Researcher: The target is a DUF4488 domain-containing protein from Flavobacteriaceae: MKKIILLLLTALMLTSFSTTKTSDFSIIGKWEGVENYEVGYFIFDAEGYAYMKVKDFDLGGKDFEFHGKRGKMEYEVDYSKSPIEVDFMVTIFEDNITKRLLCIAKKIDANKMMFSMGFGGDRPTDFNDNNTMIFTRVDN

The starting design is a 77-residue minibinder: EEEEEEESEEVREAKRKAKRLLKGVKEGEESEEEIKKLAKELKRDIRNLGLPPLLKMWITFLLYPVEGEEEEEEEEE

This is the structural model for those sequences.
Amino acid sequence: MKKIILLLLTALMLTSFSTTKTSDFSIIGKWEGVENYEVGYFIFDAEGYAYMKVKDFDLGGKDFEFHGKRGKMEYEVDYSKSPIEVDFMVTIFEDNITKRLLCIAKKIDANKMMFSMGFGGDRPTDFNDNNTMIFTRVDN
Amino acid sequence: EEEEEEESEEVREAKRKAKRLLKGVKEGEESEEEIKKLAKELKRDIRNLGLPPLLKMWITFLLYPVEGEEEEEEEEE
């Protein structure tokens, strides 16, 4: 009987540690970036797909068509890293090629993040003015 | 205050090229050669011009499906 109580207490403590570690940040949702009168959106869905939307153009998702080819855009997030690591993976089905964009993110709050992209092919190691945007959660 | 958000001519030109590429791809109005030319120019613009990060992001994702050219191994300085 006492052993069962101890096991339950241990499990509760482990749960508490996990809660402390996870912070309240999730990338899932729709995010708006505004720069120089341009407005764009990233959407990260719960199935691991990403979309980029700019006004009258959609790109991404699990099955898009572009220039006579079909593809998908996926994402991965490693919340255990600091800063958070975010990868975009764009696959073109006909070519069987997957291209990867390496990014980092930093939570500002539950609805706002700094997001930096590795346009040169390397993951950014820090946030700088040339590659960093502020994204604000919208909708929902 | 953000008077600095006024765009340079080079930024506006990059936007126009990206829109032209996108329209050409979606509507089939541009030859494959012209699409590759625009893509190569835009890739250089990302490298050489201080484009706003959001614009660079848009162009980057636009180019991924189009990039079938020889891997951009060119180095133009």

How does it sit?

Modeller: All structures and outcomes here are computed predictions about the interface, not measurements. The binder's third helix lays M57, W58 and F61 against a hydrophobic surface that includes target F42, M52 and L59. From the first helix, binder L22 touches target F57, and from the second, binder E32 hydrogen-bonds to target H67. This design is our initial reference.

Researcher: What do L22→D and F61→L do?

Modeller: That variant is predicted to bind worse, so the reference stays. Aspartate puts a charge against target F57, while leucine loses the ring's contacts with target L59, M73 and V90. Either could be costly.

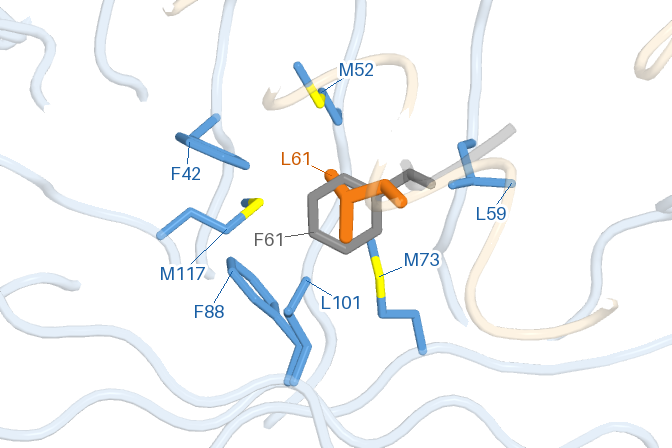
F61→L near target F42, M52 and L59, with the old side chain gray, the new one orange and target residues blue. Here and below, any dashes link polar atoms that lie close in one sampled model; only those that persist from model to model count as bonds in the text.

Researcher: What about E32→D, F61→I and P65→I?

Modeller: Predicted binding is better, making this the reference. Binder D32 keeps the bond to target H67, and I61 retains target L59 and M73. Further along the third helix, I65 adds target L59 and F64 to proline's contact with F66. Broader hydrophobic coverage may help, though no substitution is isolated.

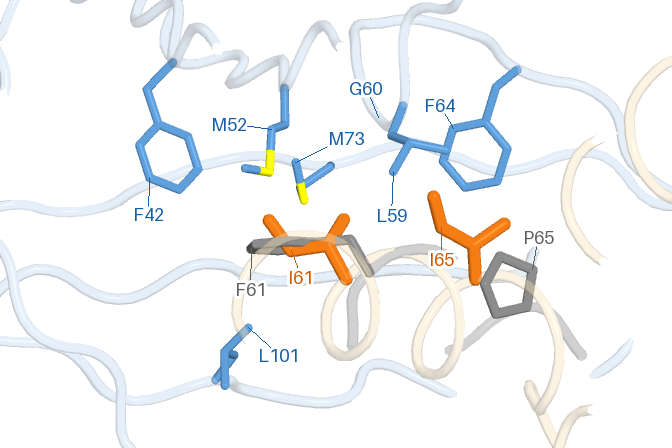
F61→I and P65→I beside target F42, M52, L59 and F64.

Researcher: And L22→Y with E67→M?

Modeller: This is predicted to bind better, and both carry forward. Tyrosine keeps target F57, reaches L59 and hydrogen-bonds to the D58 backbone, plausibly suiting a hydrophobic patch with a polar edge. In the third helix, binder M67 preserves a backbone bond to target K99. Either substitution could contribute.

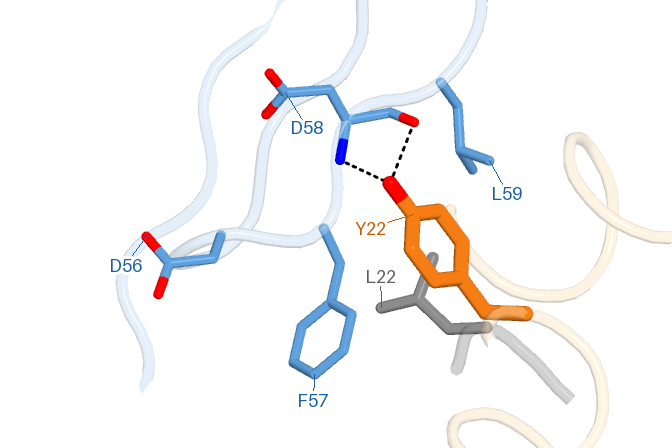
L22→Y beside target F57, D58 and L59.

Researcher: How do V25→A and M57→Q fare?

Modeller: Predicted binding is about the same, so neither is kept. In the first helix, alanine gives up packing against target F66 and H67 but keeps its backbone bond. Glutamine trades target F42 and M52 contacts for hydrogen bonds to the F115 and N131 backbones, which may compensate.

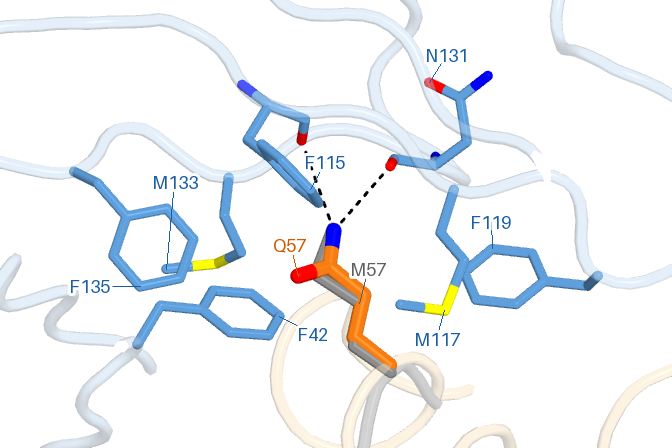
M57→Q among target F42, F115 and N131.

Researcher: Suppose M57→Q comes with E30→L and E75→G?

Modeller: The prediction hardly moves, and the reference stands. Glutamine makes the same trade. The other substitutions sit in binder loops, where position 30 only grazes target H67 and position 75 has no lasting contact, before or after.

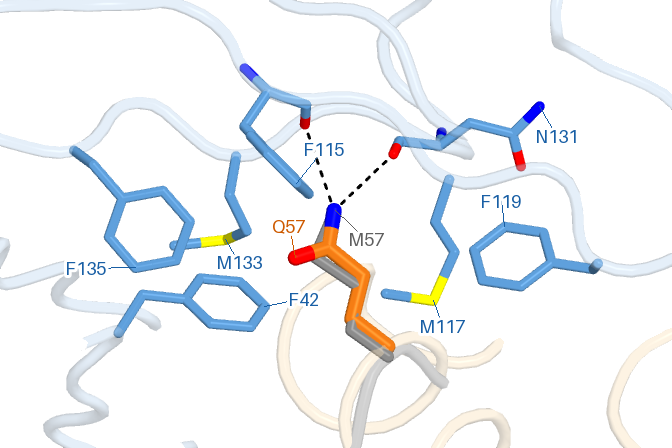
M57→Q with target M117, F119 and M133.

Researcher: What happens with Y22→E and K56→N?

Modeller: The variant is predicted to bind far worse and is dropped. Glutamate loses target L59 and the bond to D58, an acidic residue that may repel it. In the third helix, asparagine touches target N131 but gives up lysine's contact with F119 and bond to the N130 backbone.

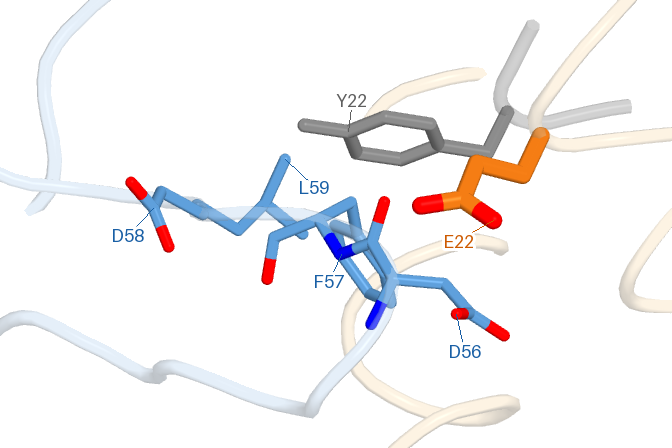
Y22→E near target F57, D58 and L59.

Researcher: And K56→R with M57→L?

Modeller: Modelled binding is worse, so both are left behind. Arginine bonds to the backbones of target M117 and G118 instead of N130. Leucine loses target M52, F115, F119 and T132, perhaps because its branched shape fits less readily than flexible methionine.

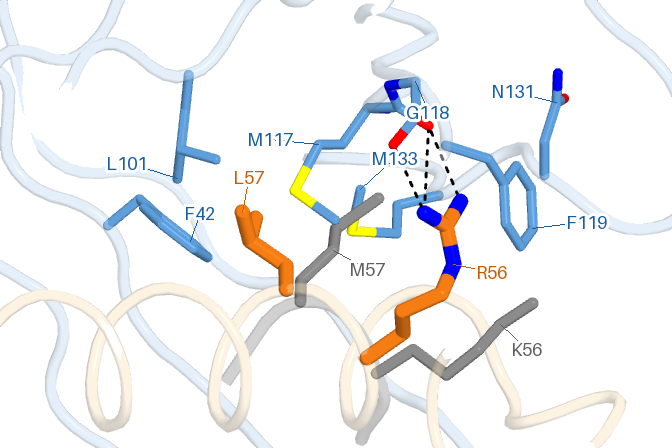
K56→R and M57→L beside target M117, G118 and F119.

Researcher: What about E1→S with V25→A?

Modeller: This pair is predicted to bind better and joins the reference. The binder's first residue has no steady target contact either way. Alanine again sheds packing while keeping its backbone bond to target H67, and binder D32 now rests against that histidine. These contacts don't clearly explain the gain.

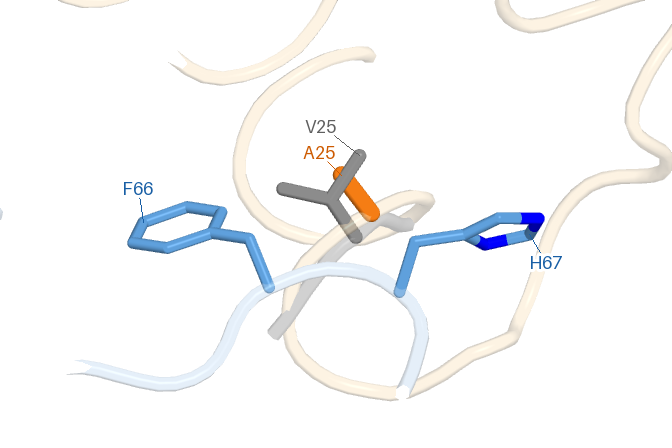
V25→A beside target F66 and H67.

Researcher: How does P53→T combine with M57→Q?

Modeller: Predicted binding stays level, leaving the reference in place. At the start of the third helix, threonine loses target N130 but adds hydrogen bonds to E35 and the D129 backbone. Binder L55 loses its own bond to target E35, possibly offsetting that. Glutamine bonds as before.

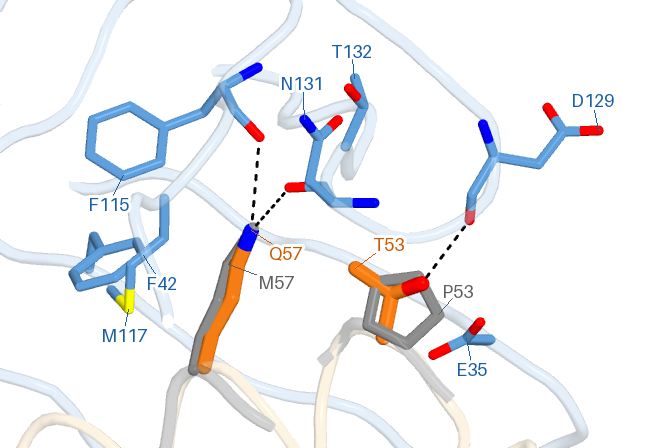
P53→T and M57→Q near target E35, F115 and D129.

Researcher: And P53→T, M57→Q and W58→L together?

Modeller: There is little predicted difference, and none is retained. Threonine and glutamine repeat their bonds. Leucine keeps tryptophan's packing against target M52, V54 and F57, but loses L59 and the bond to the F57 backbone.

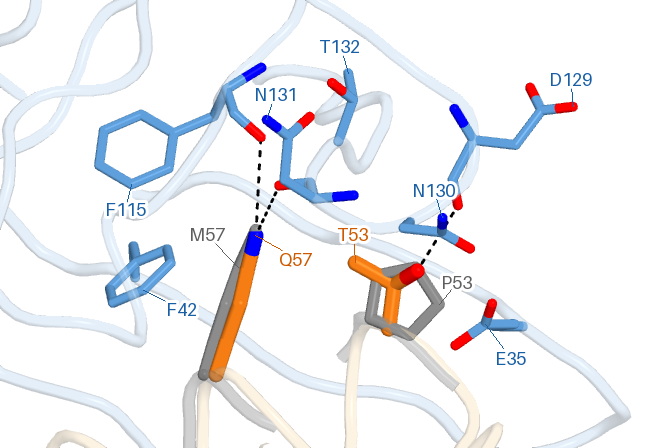
P53→T and M57→Q with target E35, F42 and N131.

Researcher: What if W58→L accompanies G68→A?

Modeller: It is predicted to bind about as well as the reference, which stays. Leucine keeps the same partners, suggesting that a smaller hydrophobic side chain can suffice here. In the binder's tail, alanine meets target I92, where glycine only brushes I97 and K99.

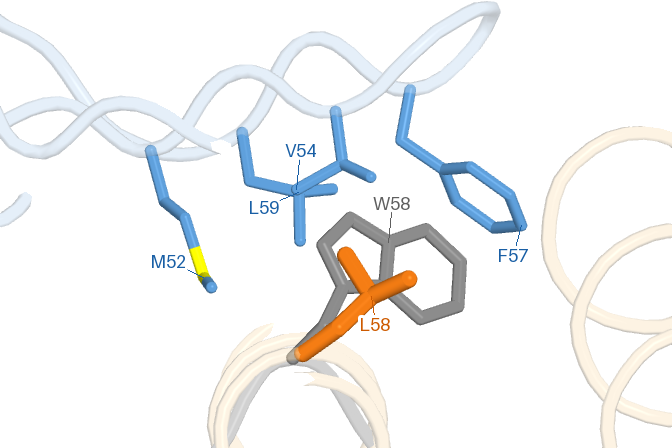
W58→L against target M52, V54, F57 and L59.

Researcher: What comes of P53→T, M57→Q and E72→M?

Modeller: Expected binding is essentially unchanged, so nothing carries forward. Threonine and glutamine make their familiar exchanges. Methionine in the tail only skims target K99, while the original glutamate has no stable partner.

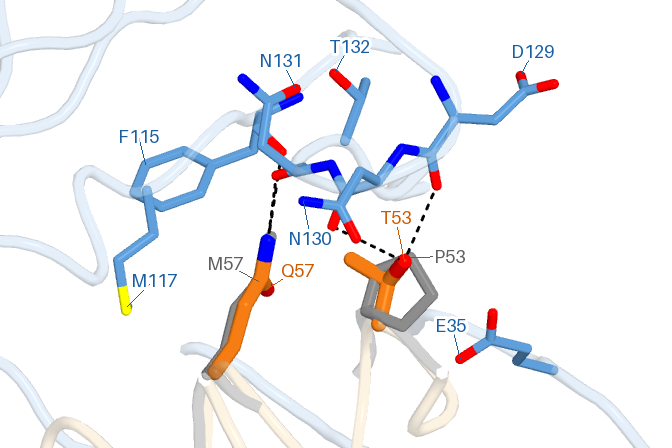
P53→T and M57→Q beside target F115, D129 and N131.

Researcher: How about M57→W with I61→E?

Modeller: Predicted binding is far worse, and the pair is discarded. The binder shifts, with tryptophan reaching target F88 and C103 and leaving M133 and F135. Glutamate abandons isoleucine's hydrophobic site for target F119 and the G120 backbone. Extra bulk, the cost of burying a charge, or both may drive the shift.

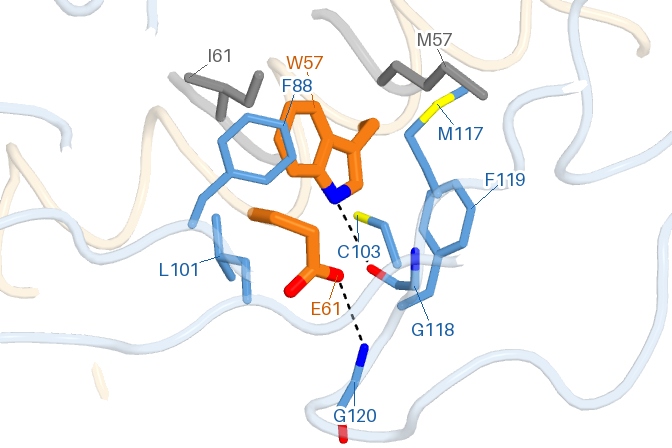
M57→W and I61→E near target F88, C103, F119 and G120.

Researcher: And P53→T with G68→A?

Modeller: The prediction roughly matches the reference, which remains. Threonine's backbone bonds to target E35 as binder L55 loses its equivalent bond. Alanine gains a backbone bond to target K99, without evident benefit for the pair.

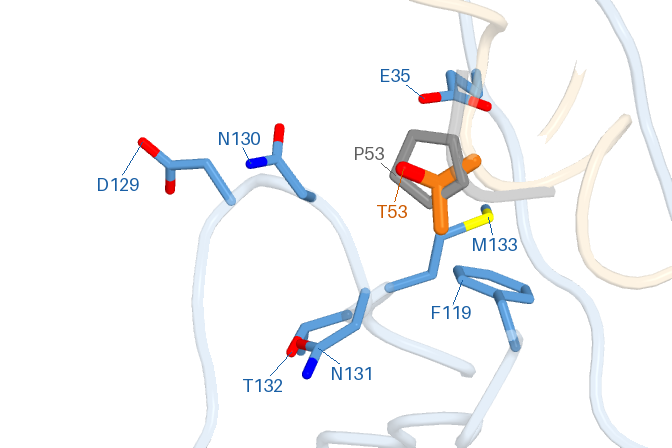
P53→T beside target E35, N131 and T132.

Researcher: What do Y22→H and L54→Q give?

Modeller: They are predicted to make binding worse and aren't kept. Histidine preserves tyrosine's contacts. Early in the third helix, glutamine loses target E38, G40 and F135 while gaining F42 and a bond to the G33 backbone. A polar group may suit that site poorly, though histidine could also contribute.

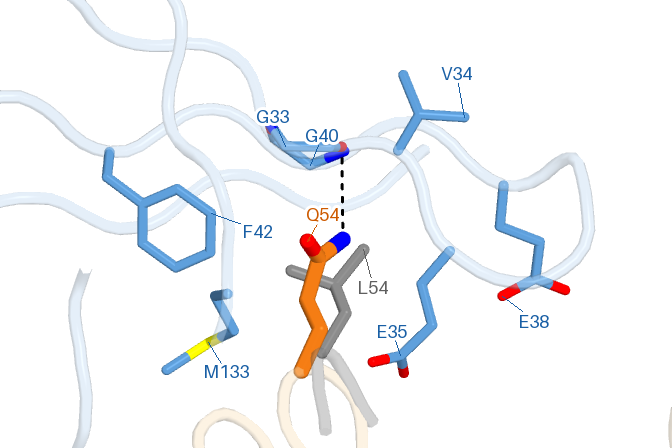
L54→Q among target G33, E35, E38 and F42.

Researcher: What about I35→W, K56→I and Y64→F?

Modeller: This variant is predicted to bind worse, so the reference holds. In the second helix, tryptophan still touches target H67, but binder D32 loses its hold there. Isoleucine at 56 loses target F119 and the N130 hydrogen bond. Phenylalanine in the third helix adds target V90 and R100, apparently without making up for those losses.

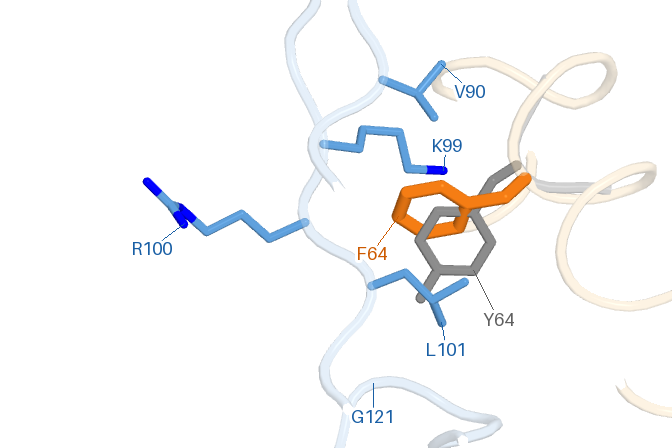
Y64→F near target V90, K99, R100 and L101.

Researcher: And K19→R with P53→T?

Modeller: Predicted binding is much the same, and neither is adopted. In the first helix, arginine lies against target F57 just as lysine does. Threonine again gains bonds to target E35 and D129, while binder P52 and L55 let go of that glutamate.

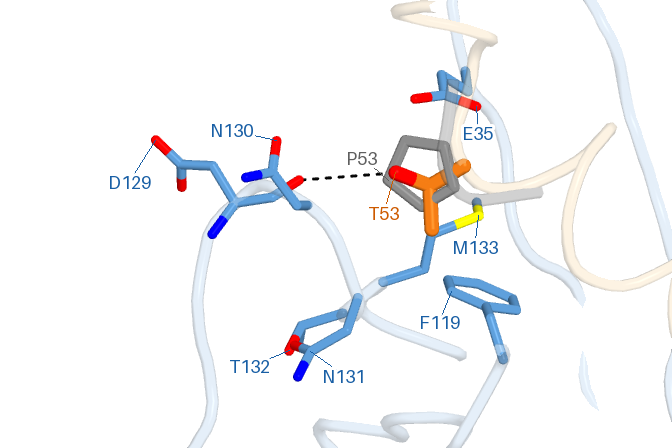
P53→T with target E35, D129 and M133.

Researcher: Which design is best overall?

Modeller: The one carrying E1→S, L22→Y, V25→A, E32→D, F61→I, P65→I and E67→M, which is predicted to bind far better than the start, with a confidently modelled interface.

Its sequence is: SEEEEEESEEVREAKRKAKRLYKGAKEGEESDEEIKKLAKELKRDIRNLGLPPLLKMWITILLYIVMGEEEEEEEEE

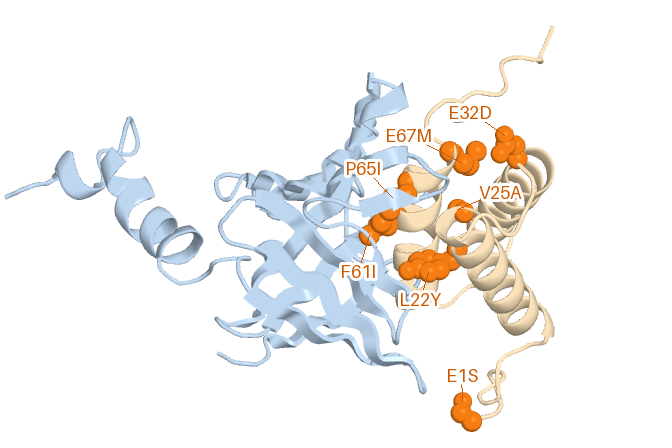
The whole final complex, with the target pale blue, the binder pale orange and side chains that differ from the start as orange spheres.

Researcher: So what does this target want from a binder?

Modeller: The predictions favor a hydrophobic face on the third helix, with binder L54, M57, W58, I61 and I65 covering the surface around target F42, M52, L59, F66 and M133. At its edges, they favor an aromatic hydrogen-bond donor, binder Y22, beside target F57 and D58, and the small A25 and acidic D32 of the binder around target H67. Binder K56 spans target F119 and N130, and every variant replacing it fares worse, though always alongside other substitutions.

There is room for threonine at binder position 53, leucine at 58 and glutamine at 57, where polarity seems tolerated because it finds backbone partners. The loop substitutions away from the interface show no clear benefit of their own. Since substitutions come in groups, the cautions are inferences, but the predictions disfavor acidic residues at binder positions 22 and 61, glutamine at 54, and leucine or bulky tryptophan at 57.